Designing a minibinder against a DUF1330 domain-containing protein

The target was a DUF1330 domain-containing protein from Actinomycetes.

Target sequence: MTAPAYAIAYLTEIRIGDEIKEYIRRIDSTVDAFGGHFVIHGGDLTAMEGEWPGDIIMIAFPSKALALEWYASPEYQDILALRTEHSEGIAAIVEGVPAGYRAVAKLDQLPA

Starting binder sequence: NYFSKLTENRLARMIKESPMSLKKALMTFTQIAIERGVDSLKDMMKILKKFEPIFKKRFGKEYDEKKVDKLVEKMFKKGYKQKLKQDKLNQ

Folding the sequences together gives this model.
Amino acid sequence: MTAPAYAIAYLTEIRIGDEIKEYIRRIDSTVDAFGGHFVIHGGDLTAMEGEWPGDIIMIAFPSKALALEWYASPEYQDILALRTEHSEGIAAIVEGVPAGYRAVAKLDQLPA
Amino acid sequence: NYFSKLTENRLARMIKESPMSLKKALMTFTQIAIERGVDSLKDMMKILKKFEPIFKKRFGKEYDEKKVDKLVEKMFKKGYKQKLKQDKLNQ
Repeated sequence: MTAPAYAIAYLTEIRIGDEIKEYIRRIDSTVDAFGGHFVIHGGDLTAMEGEWPGDIIMIAFPSKALALEWYASPEYQDILALRTEHSEGIAAIVEGVPAGYRAVAKLDQLPA
Repeated sequence: NYFSKLTENRLARMIKESPMSLKKALMTFTQIAIERGVDSLKDMMKILKKFEPIFKKRFGKEYDEKKVDKLVEKMFKKGYKQKLKQDKLNQ
């Protein structure tokens, strides 16, 4: 059983122009090719703790392998600079948890 | 083998066409192999040799076999260790 994975970006500045718009027009097909789908795309954020001046973008993939293959694909890499050169932020791909996961399972990983 | 035809084609296209440095392409290649189930250094190195002609065509003289082999061994050992840690969590 393969855990899902997430491509997450936190963008503290986005300079909206032709480049960002072009990125938005082209990204869906790159994501679709690897079975991904958007789960957060700059949705309304309420800061509960600390300062959160940026936007979250989150794309779910069926596996970390597929997320990595998407990011590395020629089609995504061809549009990547449209975003990265016209925004500020950080991004990562992170493995999720399997179905039925409960937080208490984390205790088995922690030191005694 | 570890890779479907689809996965092999995706990796070949990544190596041929993605605007990545050699180091970044090797790191990404190694991480994808780990996530696709490669679980021994022996098998990782076999897979690297399978794709080596594509790497050499794209990167030319930059592709030094000795340096690449050592780099991929290091990347695999580190990445696979992290994968084993994560898999214990997800049991």

Every structure and outcome here was a computational prediction, and none was measured in a laboratory.

The first trial made the change Lys85Ala in the binder's fourth helix, where the lysine had no steady contact with the target. Lys85Ala was predicted to leave complex formation essentially unaffected. Alanine made no lasting contact either, so the long, charged side chain was probably contributing little. The starting design remained the running best.

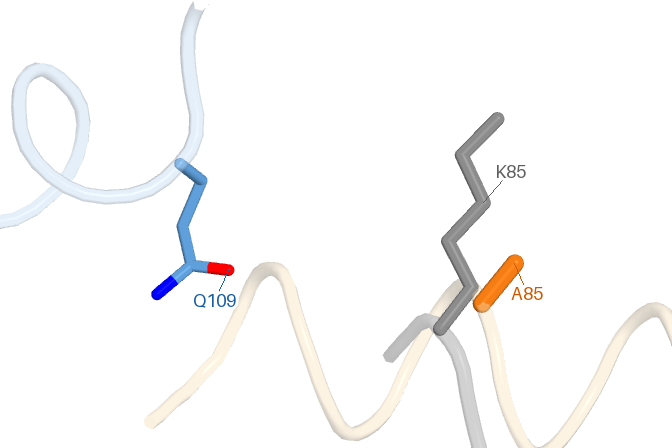
Lys85Ala near the target's Gln109, with the old side chain in gray, the new one in orange and the target in blue. These views use one predicted model apiece and draw its polar contacts as dashes; a bond that most other predictions lack is treated as absent in the text.

The second trial, Arg13Met, replaced an arginine in the binder's first helix that lay against the target's Pro74 and formed a salt bridge with its Glu75. Judged against the running best, the variant's predicted hold on the target was looser, and it was discarded. Methionine still met Pro74, and the binder's Met20 gained contact with the target's Tyr71, but the salt bridge was gone. An uncharged chain apparently could not replace the pairing with glutamate.

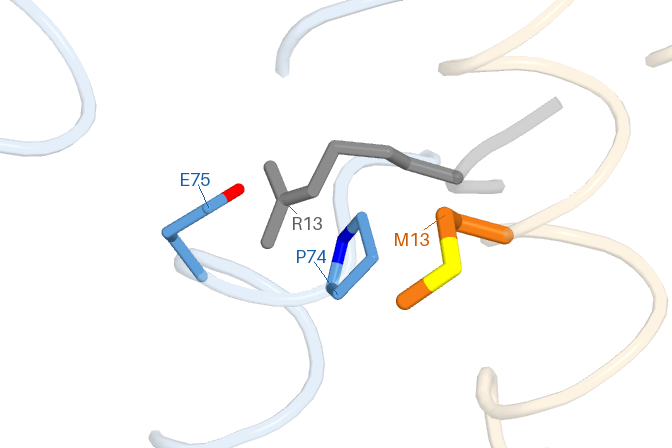
Arg13Met with the target's Pro74 and Glu75.

Next came Ala25Lys, at a position in the binder's second helix that made no consistent contact with the target. This change strengthened the modelled interaction, and the variant became the running best. The lysine had no steady partner on the target either, so the contacts did not explain the gain.

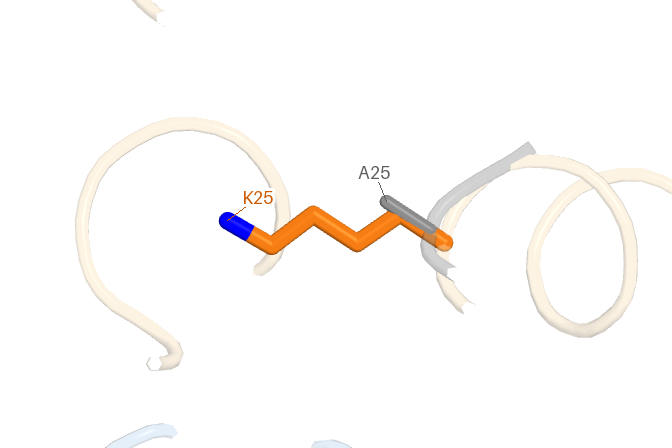
Ala25Lys, with no target residue close enough to be drawn.

The fourth trial, Arg13Ser, returned to the arginine that met the target's Pro74 and Glu75. Arg13Ser was predicted to disfavor complex formation and was dropped. Serine only grazed Pro74 and formed no salt bridge, although the binder's Leu89 picked up the target's Tyr101. Both methionine and serine had given up the positive charge, which suggested that the pairing with Glu75 mattered.

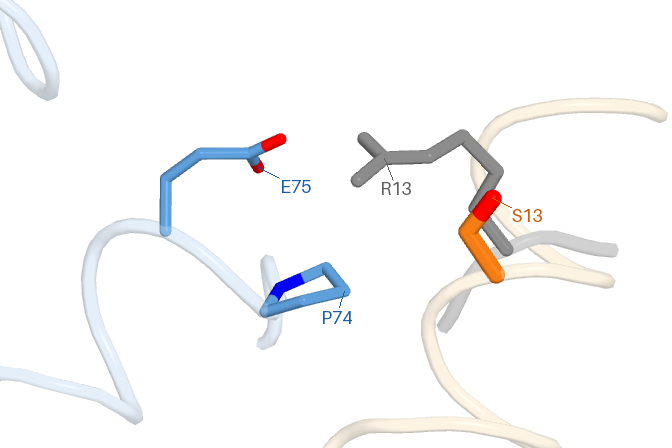
Arg13Ser with the target's Pro74 and Glu75.

Leu89Ile altered a leucine in the binder's fourth helix that rested on the target's Gln109. The variant's computed hold was neither firmer nor looser than that of the running best, which stayed in place. Isoleucine kept Gln109 and also reached the target's Tyr101. The two side chains are alike in size and hydrophobicity, and the extra contact seemed to count for little.

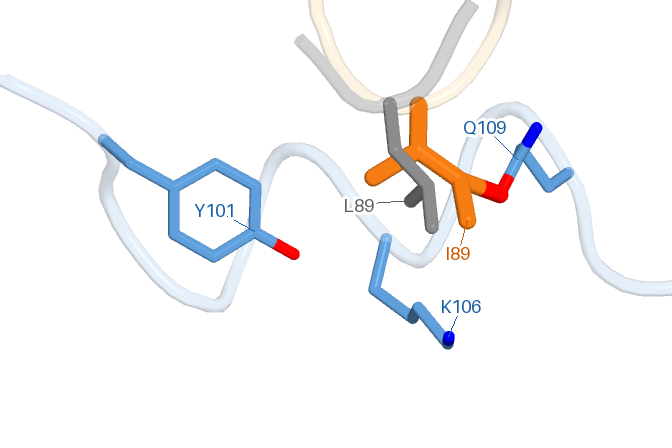
Leu89Ile with the target's Tyr101, Lys106 and Gln109.

In the sixth trial, Asn9Glu put a negative charge in the binder's first helix, where the asparagine had no regular partner on the target. The change left the predicted interaction much as it was and was not kept. Glutamate also stayed clear of the target, so its charge presumably had little to attract or repel there.

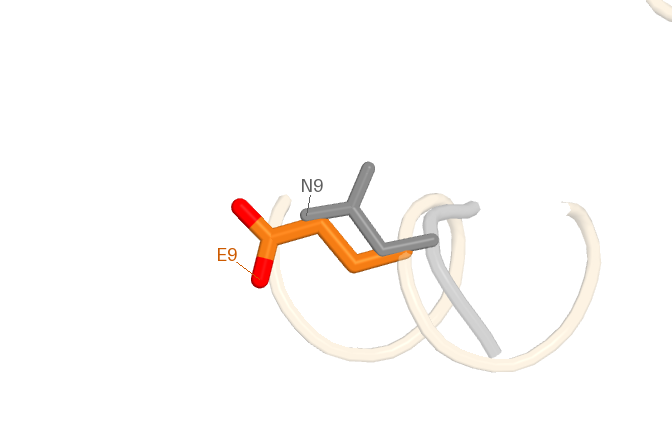
Asn9Glu, with no target residue near enough to be shown.

Gln86Thr shortened a residue in the binder's fourth helix that only brushed the target's Glu95 and Gln109. In the prediction, complex formation was about equally favorable, and the running best stood. Threonine still brushed Glu95 but no longer reached Gln109. So faint a contact was probably cheap to lose.

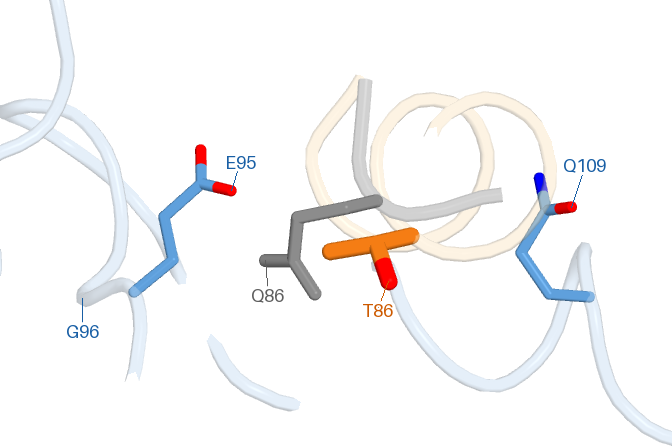
Gln86Thr with the target's Glu95, Gly96 and Gln109.

The eighth trial was Glu35Asp, in the binder's second helix. The glutamate lay against the target's Lys64 and Ala65, close to the like charge of its Glu95. Compared with the running best, the variant had a looser predicted hold and was set aside. Aspartate retained all these neighbors and even added a hydrogen bond to the backbone of Ala65, so the contacts offered no clear explanation. One possibility was that aspartate, which generally suits helices less well than glutamate, unsettled this part of the binder.

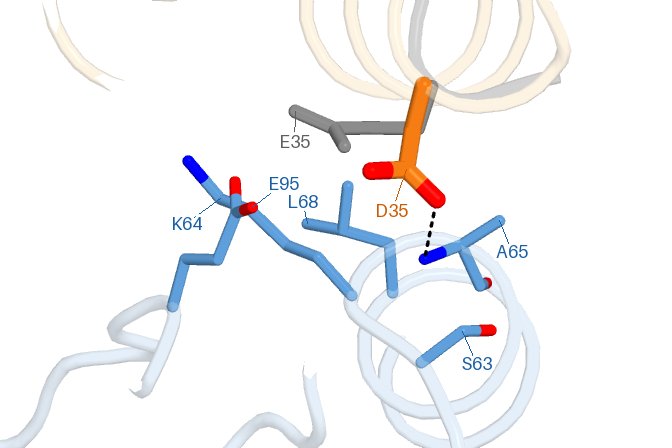
Glu35Asp with the target's Lys64, Ala65 and Glu95 among the surrounding residues.

Pro19Lys changed the loop between the binder's first two helices, where the proline sat against the target's Gln77. It strengthened the predicted interaction and joined Ala25Lys in the running best. In place of the contact with Gln77, lysine lay along the target's Asp78 and formed a salt bridge with it. The likely benefit was a long, positive side chain reaching an acidic group that proline could not pair with, though a more flexible loop may also have helped.

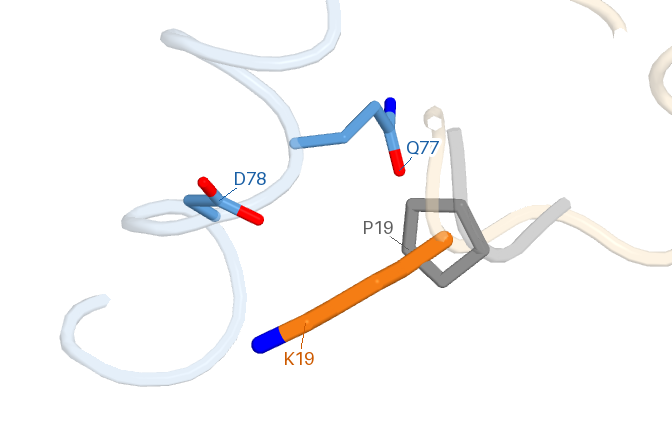
Pro19Lys with the target's Gln77 and Asp78.

The tenth trial, Leu89Phe, put an aromatic ring in place of the binder leucine that touched the target's Gln109. Complex formation was predicted to be largely unaffected, and leucine was retained. Phenylalanine spread across the target's Tyr101, Lys106 and Gln109, while the binder's Asn90 lost its hydrogen bond to the target's Glu95. The gain and loss may have cancelled, or this end of the binder may simply have mattered little.

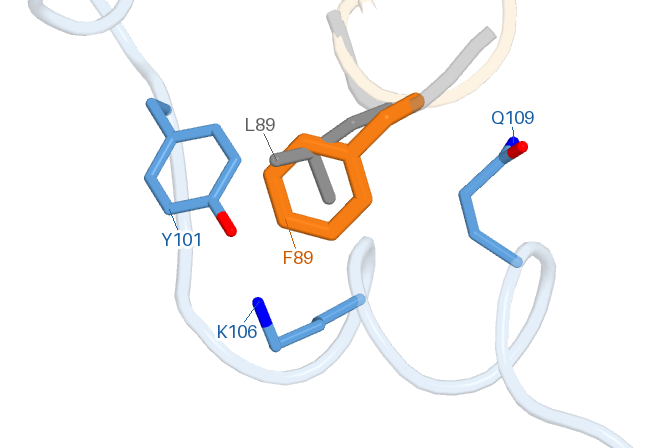
Leu89Phe with the target's Tyr101, Lys106 and Gln109.

Glu17Ala trimmed a glutamate in the binder's first helix that leaned on the target's Pro74. The variant's modelled hold was looser than that of the running best, so glutamate stayed. Alanine still touched Pro74, but the binder's neighboring Ser18 lost contact with the target's Gln77. The longer side chain may have covered the proline ring better and helped to seat the adjoining loop.

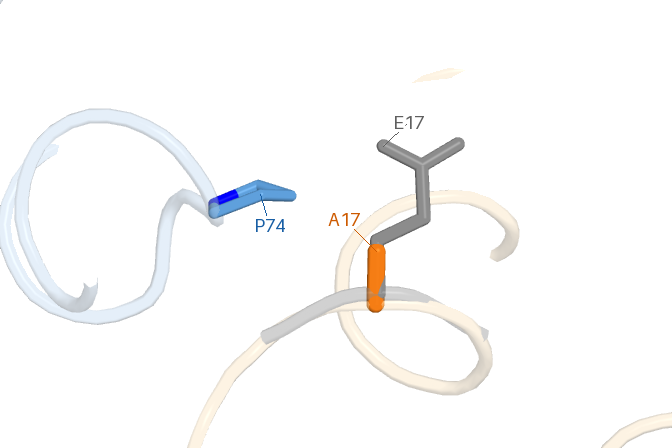
Glu17Ala with the target's Pro74.

The twelfth trial, Arg36Lys, exchanged one positive residue for another in the binder's second helix. The arginine rested on the target's Ala65 and formed a salt bridge with its Glu69. The change weakened the computed interaction and was not carried forward. Lysine kept both contacts, so charge alone did not seem to be enough. Arginine's longer reach and flat guanidinium group, which can share several hydrogen bonds with a carboxylate, may have suited Glu69 better.

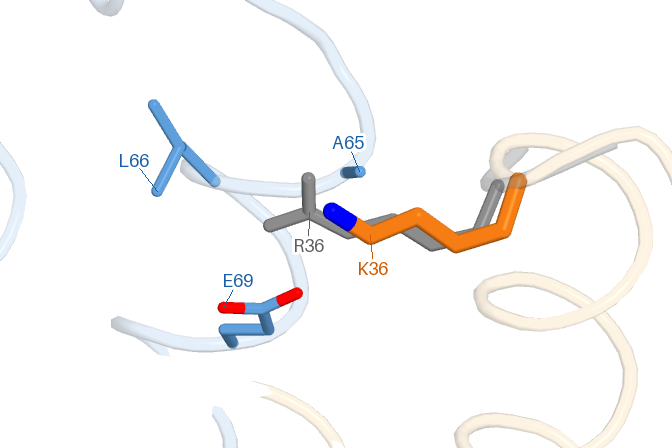
Arg36Lys with the target's Ala65, Leu66 and Glu69.

Asn90Met replaced an asparagine at the end of the binder's fourth helix that hydrogen-bonded to the target's Glu95 and touched its Pro98. The change was predicted to make little difference to complex formation and was not adopted. Methionine gave up the hydrogen bond and lay against the target's Val97 and Pro98. Polar and nonpolar contacts appeared to serve about equally well here.

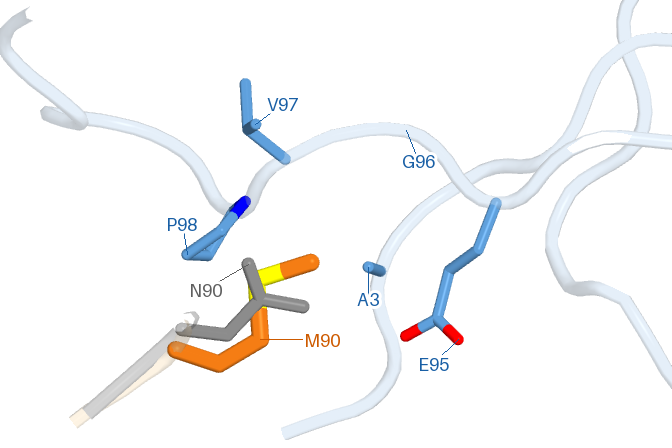
Asn90Met with the target's Glu95, Val97 and Pro98 among the nearby residues.

In the fourteenth trial, Leu89Asn made the binder residue beside the target's Gln109 polar. The predicted hold was about as firm as that of the running best, which again stood. Asparagine stayed against Gln109, and both it and the binder's Lys88 formed backbone hydrogen bonds to that residue. With branched, aromatic and polar replacements all faring alike, the side chain at position 89 seemed to matter little.

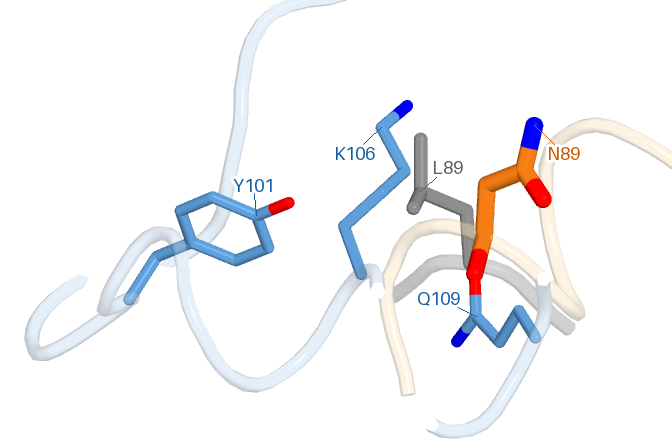
Leu89Asn with the target's Tyr101, Lys106 and Gln109.

Thr28Phe enlarged a residue in the binder's second helix that made only glancing contact with the target's Leu68 and Ala72. It strengthened the modelled interaction and was added to the running best. Phenylalanine settled against the target's Leu68, Tyr71 and Ala72. Its ring probably buried a largely nonpolar patch of helix that the small, polar threonine had left poorly covered.

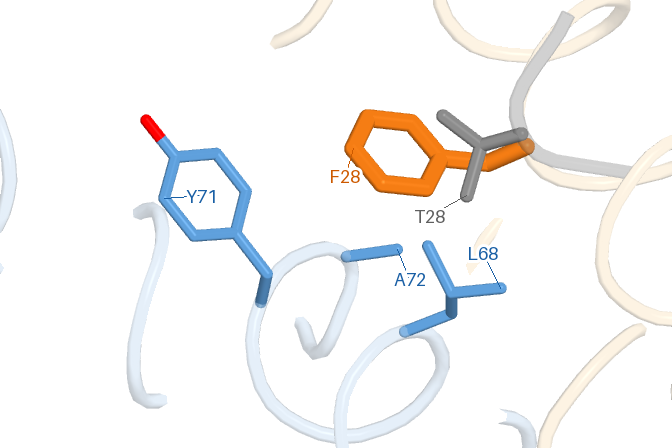
Thr28Phe with the target's Leu68, Tyr71 and Ala72.

Gln91Phe changed the binder's C-terminal residue, which had no stable contact with the target. It was predicted to leave complex formation about the same and was not kept. Phenylalanine touched the target's Asp108, and elsewhere the binder's Glu35 gained a salt bridge with the target's Lys64. Neither brought a clear benefit, perhaps in part because a ring at a mobile chain end, beside a charged residue, had little nonpolar surface to bury.

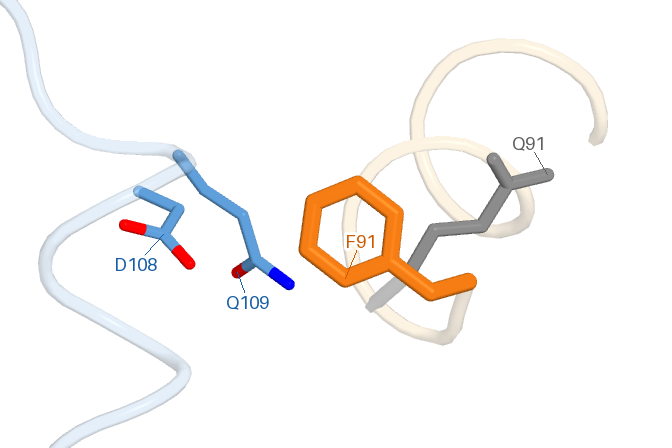
Gln91Phe with the target's Asp108 and Gln109.

The best design overall carried Pro19Lys, Ala25Lys and Thr28Phe. It was predicted to bind far better than the starting design, and its interface was modelled with confidence.

Final binder sequence: NYFSKLTENRLARMIKESKMSLKKKLMFFTQIAIERGVDSLKDMMKILKKFEPIFKKRFGKEYDEKKVDKLVEKMFKKGYKQKLKQDKLNQ

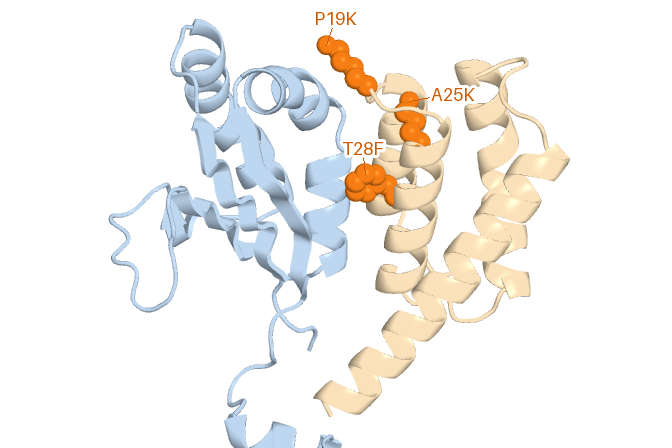
The whole final complex, with the target in pale blue, the binder in pale orange and the side chains that differ from the start as orange spheres.

The predictions favored a binder whose first two helices and connecting loop covered the target's helical surface from Lys64 to Asp78. At its nonpolar center, a large aromatic side chain at binder position 28 suited the target's Leu68, Tyr71 and Ala72. The binder's Met14, Met20 and Ile32 lay on the same patch, though they were never varied.

Around that center, the predictions favored long, positive side chains facing the target's acids: the binder's Arg13 for Glu75, Lys19 for Asp78 and Arg36 for Glu69. The binder's untested Arg10 also paired with Glu69. Lysine was preferred to alanine at binder position 25, for no reason visible in the contacts.

The changes to avoid, according to the predictions, were removing the charge of the binder's Arg13, shortening its Glu17 or Glu35, and substituting lysine for its Arg36, even though some of these preserved the charge and the contacts. Binder positions 9, 85, 86 and 89 to 91 tolerated the replacements tried, and extra contacts near the binder's C-terminus brought no clear predicted gain.